Engineer: The target is the chemotaxis protein CheW from Eubacteriales: MAAEVSKQYIIIYLNNIPHAIEIKYIESIIVMQNITRIPKAQSYFKGVINLRGDVVPVMSLRLRLKMDECDYTNSTRIIILKLEEHGAPVGVIVDAVKEVISLDDSDIEKLSYDETEEKASNSLGIGKYKDELISILNVPSIIGGEKKND

The starting binder is this nanobody: QVQLVESGGGLVQAGGSLKVSCAASGRTSDIEVMAWFRQAPGKEREFVSGIIEAGLPRYADSVKGRFTISRDNTKNTVSLQMDSLKPEDTAVYYCAADRSWPGSGTKPSDYDYWGQGTQVTVSS

Predicted structure:
Amino acid sequence: MAAEVSKQYIIIYLNNIPHAIEIKYIESIIVMQNITRIPKAQSYFKGVINLRGDVVPVMSLRLRLKMDECDYTNSTRIIILKLEEHGAPVGVIVDAVKEVISLDDSDIEKLSYDETEEKASNSLGIGKYKDELISILNVPSIIGGEKKND
Amino acid sequence: QVQLVESGGGLVQAGGSLKVSCAASGRTSDIEVMAWFRQAPGKEREFVSGIIEAGLPRYADSVKGRFTISRDNTKNTVSLQMDSLKPEDTAVYYCAADRSWPGSGTKPSDYDYWGQGTQVTVSS
């Protein structure tokens, strides 16, 4: 029990490449629904959705990470992320959600970012998953919008 | 456009075990979360356990450690293994499903799709 809850991650796919999102940031996971486009948004910003009466901005995680967009499928999901309990939710579109894993600090190797601030990096480090190395996503950097050395 | 069918209910003595299962059909791509609720005579329907597509389980406090939920996404089934059963576990057990997992998913109003239920009776 204690080892199982040290830190849990959801494995998501983008272009068949696994990435990990720490579960503490995940408020909900939903199937795709219609997105209302908002003019003059950044390229990765797709618009807003109505989630139980709340307007939630939604972005393409592929585009946010500088990957090419793809058509949505039956596996496509929107993950609703929050940085803190009272923070504003933000939705991210992923190709698929696969599984939940637990990782200890020893399973994660922090990459060298000597020239780059960690807050600006989209990755916190590398974890091992099914004999593959995966990027642990930096959720605050991805959805927080703070850019200091841009 | 999702149909849910429960099976596996029955009569069991206190301390015994029982497994209930639920099969989903129809537009199963619309299912993110599957859950079990139960309703005893004269009581309101209450959350028992839930599990999302990625396999993360949730349990009501009253069943933690005794019940185990599992999900087979290829067969679109969810099962609830119920061990150490008590007379107060006697209820109709309902399978529920929804396109959205709202982080808790413990209210009946969180779920659009429901099965017809299966009776579980635990004798003292």

How does it sit?

Analyst: All structures and shifts in binding here are computed predictions, with no measurement to confirm them. Numbering is sequential along each chain and follows no antibody scheme.

The binder's CDR3 loop lies along a target strand, where Arg99, Trp101 and Gly103 form backbone hydrogen bonds with target Val31, Ile29 and Glu27, and Ser100 rests against target Ile30. In CDR1, Ser29 meets target Asn74, while Glu32 lies against target Ile29 and forms a salt bridge with target Arg77. In CDR2, Glu53 also pairs with that arginine, Ala54 bonds backbone to backbone with target Val100, and Leu56 contacts target Ile23 and Val100.

Engineer: What happens with leucine in place of both Arg99 and Trp101 of the binder?

Analyst: Computed binding goes down sharply, and no reliable pose emerges. Both original residues lie against the target strand, so leucine may support that pairing poorly, though neither swap can be blamed alone.

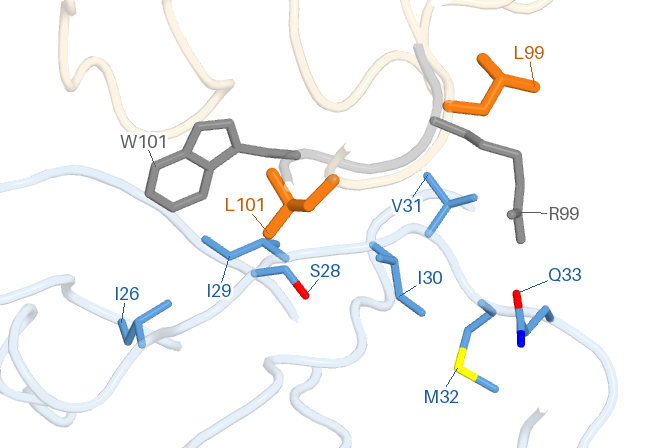
Leucine in place of Arg99 and Trp101, overlaid on the earlier pose, with old side chains gray, new ones orange and target residues, including Ile29 and Val31, blue. Throughout, dashed lines are the polar contacts of just the one model drawn; some don't hold up in repeat predictions, and the text doesn't count them.

Engineer: And isoleucine in place of Leu56?

Analyst: That mutant is predicted to bind far worse. It cannot be placed with confidence. Leucine's fit against target Ile23 and Val100 may depend on shape, since isoleucine is similarly hydrophobic but branches nearer the backbone.

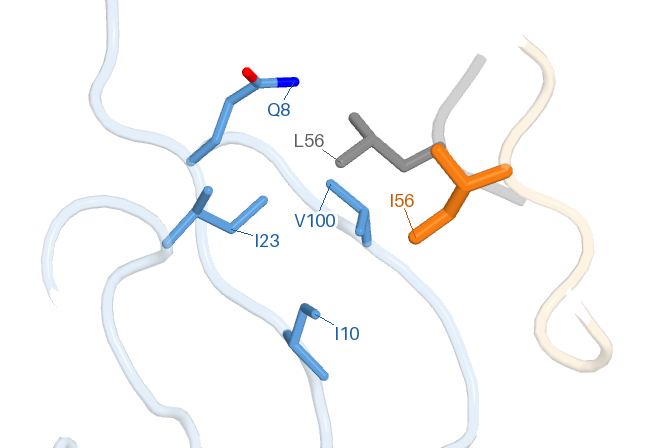
Isoleucine in place of Leu56, near target Ile23 and Val100.

Engineer: What about lysine in place of Arg99, with alanine in place of Thr106?

Analyst: This is expected to be a much stronger binder and becomes the best design so far. Lysine keeps the contacts with target Val31, and position 106 has no lasting contact before or after. Binder Ser100 and Trp101 gain backbone hydrogen bonds to target Arg52 and Ser28, suggesting that one or both swaps let CDR3 settle differently.

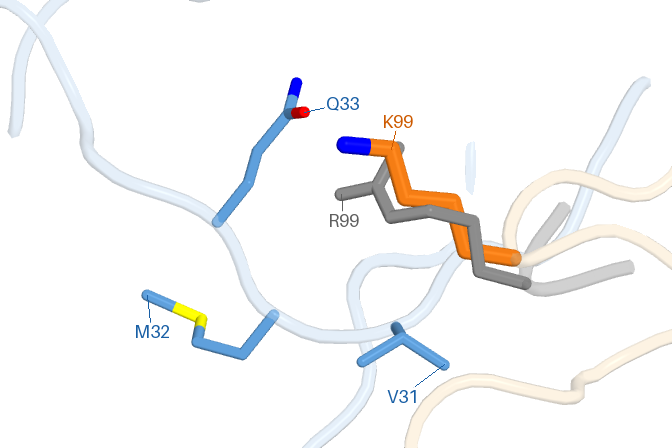
Lysine in place of Arg99, beside target Val31, Met32 and Gln33.

Engineer: Building on that, lysine in place of Glu32?

Analyst: The swap is predicted to be severely damaging, leaving no dependable pose. A positive charge replaces the acid paired with target Arg77, probably turning attraction into repulsion.

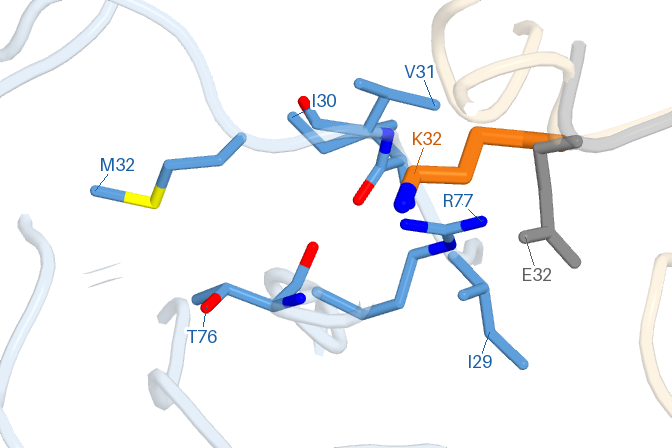
Lysine in place of Glu32, overlaid on the earlier pose near target Ile29 and Arg77.

Engineer: Suppose we have aspartate in place of Glu32, arginine in place of Asp98 and alanine in place of Gly103?

Analyst: Together they are expected to hurt badly, and the pose is uncertain. The shorter acid may struggle to reach target Arg77, and Arg98 may repel target Arg52, which Asp98 only grazes. Gly103 by now just brushes target Glu27, and alanine's effect there cannot be separated out.

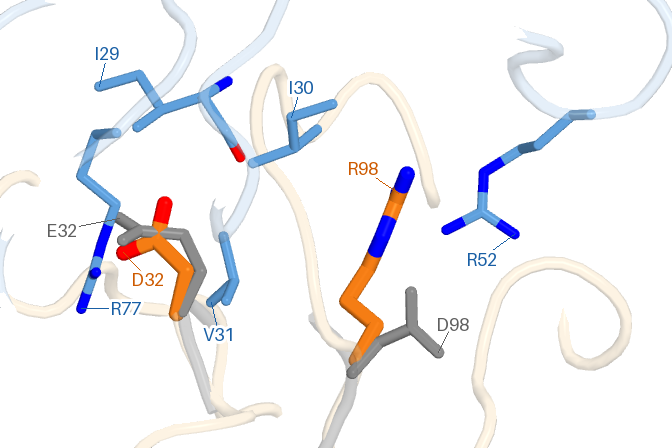
Aspartate in place of Glu32 and arginine in place of Asp98, overlaid on the earlier pose near target Arg52 and Arg77.

Engineer: How about threonine in place of Ser29?

Analyst: It is predicted to be tolerated, with no real gain, so serine stays. Either side chain rests against target Asn74.

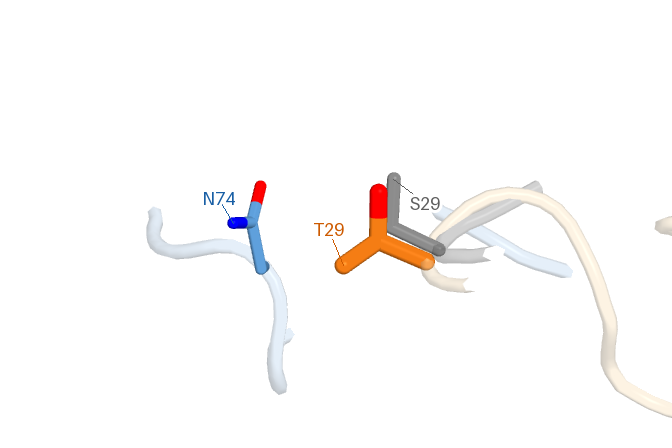
Threonine in place of Ser29, beside target Asn74.

Engineer: Alanine in place of Ser29, leucine in place of Ile52 and arginine in place of Gly103?

Analyst: Computed binding goes down steeply, with no trustworthy pose to explain why. Binder Ile52 only skims target Ile10 and Ile29 but might help shape CDR2. Any of the three swaps could contribute.

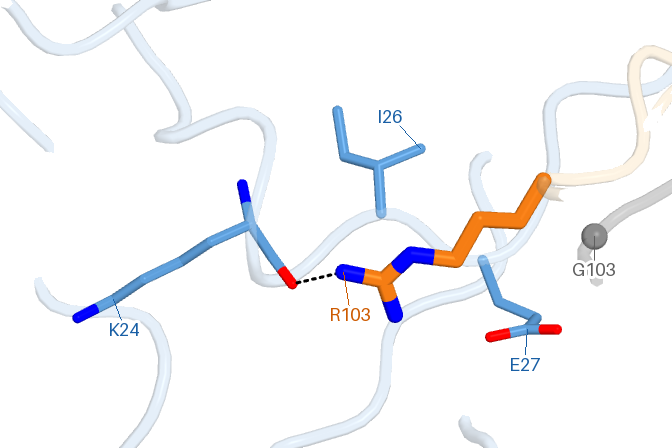
Arginine in place of Gly103, near target Lys24, Ile26 and Glu27.

Engineer: What of proline in place of Leu56 and valine in place of Ser100?

Analyst: This mutant is expected to be a far weaker binder, and its placement is unresolved. Proline could distort CDR2 and give up leucine's hydrophobic contacts, while valine could crowd the spot beside target Ile30.

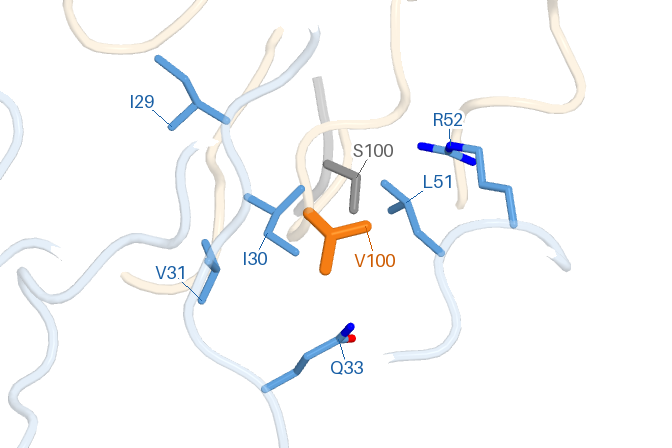
Valine in place of Ser100, overlaid on the earlier pose near target Ile30 and Arg52.

Engineer: And arginine in place of Ser29, asparagine in place of Ser100 and phenylalanine in place of Tyr111?

Analyst: It is predicted to bind worse. Arg29 hardly reaches target Asn74, and position 111 still makes no steady contact. Asn100 gains a hydrogen bond to the backbone of target Val31, but binder Lys99 loses its own. The Glu53 salt bridge and Glu32's contact with target Ile29 also go, and these losses plausibly outweigh new bonds from binder Arg58 and Ser104 around target Glu27.

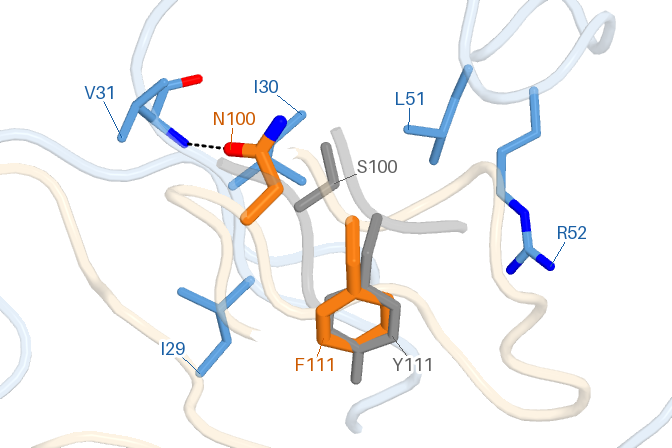
Asparagine in place of Ser100 and phenylalanine in place of Tyr111, with target Ile30, Val31 and Arg52.

Engineer: Glycine in place of Ser100, alone?

Analyst: That is expected to hurt greatly. Serine sits against target Ile30 and bonds to target Arg52, whereas glycine merely grazes target Ile29 and Ile30. Lost packing and a floppier loop are likely causes.

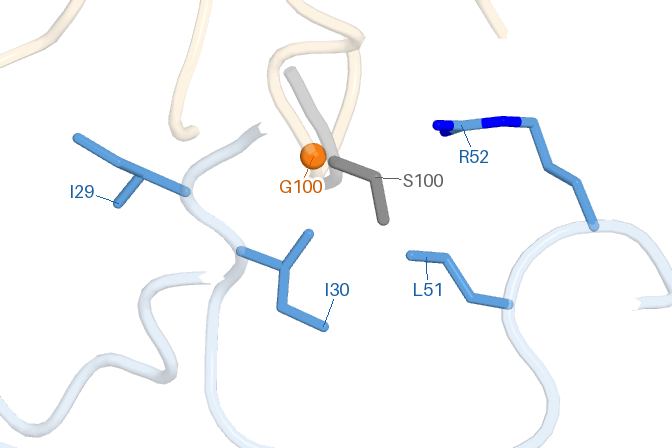
Glycine in place of Ser100, near target Ile29, Ile30 and Arg52.

Engineer: Arginine in place of Gly103, alone?

Analyst: Computed binding goes up, making this the best design so far. Where glycine had little contact, arginine lies against target Ile23, bonds to the backbone of target Ile26 and pairs its own backbone with target Glu27. That apparently outweighs losing Ser100's backbone bond to target Arg52 and Trp101's packing against target Ser28. The earlier triple mutant containing this swap probably suffered from its other changes or their combination.

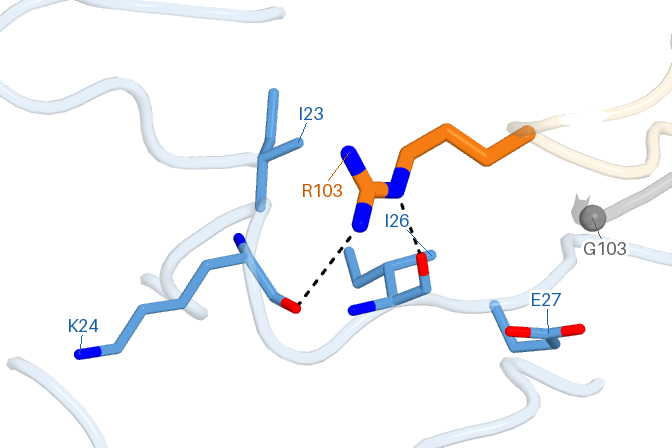
Arginine in place of Gly103, with target Ile23, Ile26 and Glu27.

Engineer: From there, arginine in place of Lys99 and asparagine in place of Asp110?

Analyst: Computed binding is about level, so the pair is not kept. Arginine adds a hydrogen bond to the backbone of target Met32, while position 110 stays at the fringe of target Arg52. An extra bond need not bring a net gain.

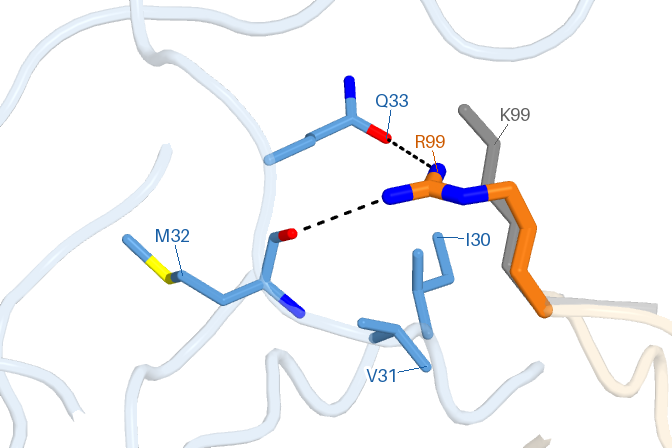
Arginine in place of Lys99, beside target Val31 and Met32.

Engineer: What does threonine in place of Ser100 do?

Analyst: It is predicted to be tolerated but no better, and serine remains. Threonine trades serine's contacts with target Ile30 and Arg52 for glancing ones. Binder Trp101 and Arg103 gain packing against target Ser28 and Glu27, which may compensate.

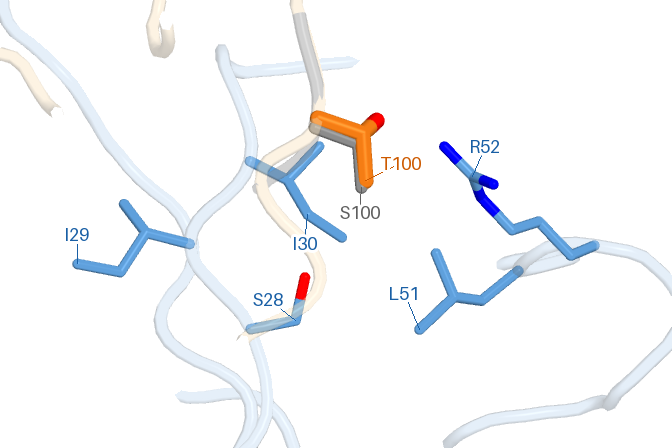
Threonine in place of Ser100, near target Ser28, Ile30 and Arg52.

Engineer: Phenylalanine in place of Ser29, arginine in place of Lys99 and glutamine in place of Pro102?

Analyst: The combination is predicted to be advantageous and becomes the best design so far. Phe29 keeps the contact with target Asn74, Arg99 again reaches the backbone of target Met32, and Trp101 regains its packing against target Ser28. Gln102 lies against target Arg52 as proline did, but adds a hydrogen bond. A polar amide suits that neighbour, though no single swap can take the credit.

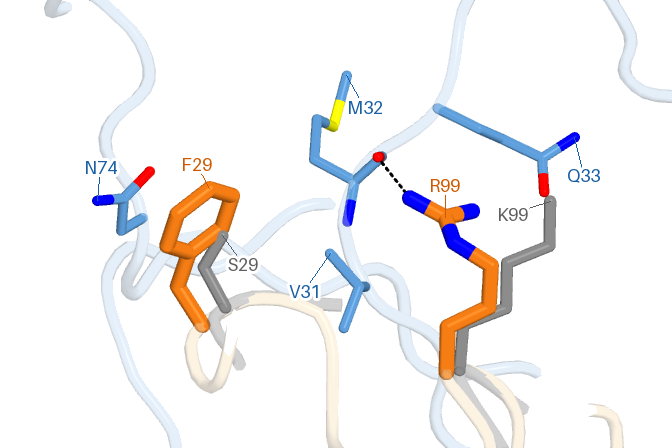
Arginine in place of Lys99 and phenylalanine in place of Ser29, with target Val31, Met32 and Asn74.

Engineer: And phenylalanine in place of Leu56?

Analyst: Predicted binding hardly changes, so leucine stays. The ring preserves the hydrophobic contacts with target Ile23 and Val100 and also reaches target Gln8, without evident benefit.

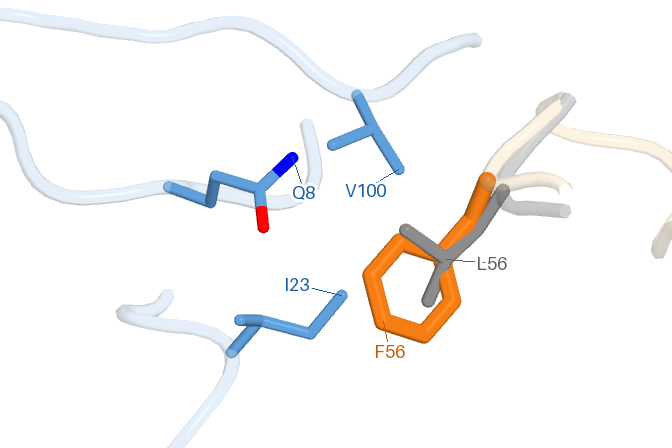
Phenylalanine in place of Leu56, with target Gln8, Ile23 and Val100.

Engineer: Which design comes out best overall?

Analyst: The one with phenylalanine in place of Ser29, glutamine in place of Pro102, arginine in place of Gly103 and alanine in place of Thr106, with position 99 back to arginine. Its interface is confidently modelled, and it is predicted to bind far better than the start: QVQLVESGGGLVQAGGSLKVSCAASGRTFDIEVMAWFRQAPGKEREFVSGIIEAGLPRYADSVKGRFTISRDNTKNTVSLQMDSLKPEDTAVYYCAADRSWQRSGAKPSDYDYWGQGTQVTVSS

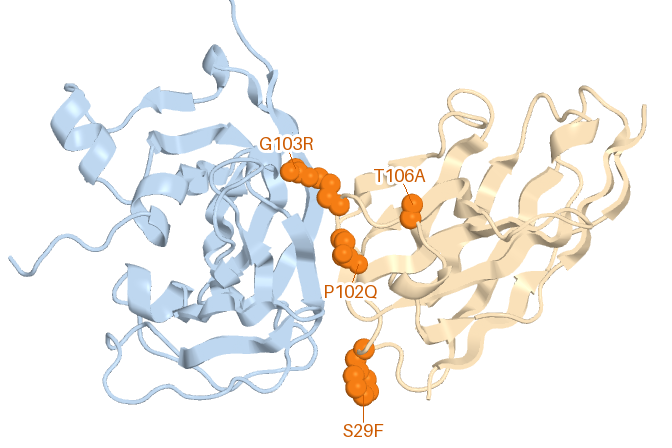
The whole final complex, with the target pale blue, the binder pale orange and side chains that differ from the start as orange spheres.

Engineer: So what does this target want from a binder?

Analyst: The predictions favor a CDR3 whose backbone pairs with the target strand from Glu27 to Val31. The better designs carry arginine or lysine at binder position 99, serine or threonine at 100 and tryptophan at 101. Arginine at 103, reaching toward target Ile23 and Ile26, is the one gain traced to a single swap, while Phe29, Gln102 and Ala106 are supported only in combinations.

They also favor keeping binder Glu32 and Glu53 against target Arg77, Ala54 paired with target Val100, and leucine or phenylalanine at 56 against the hydrophobic patch. They argue against lysine at 32, glycine at 100 and even the seemingly mild isoleucine at 56.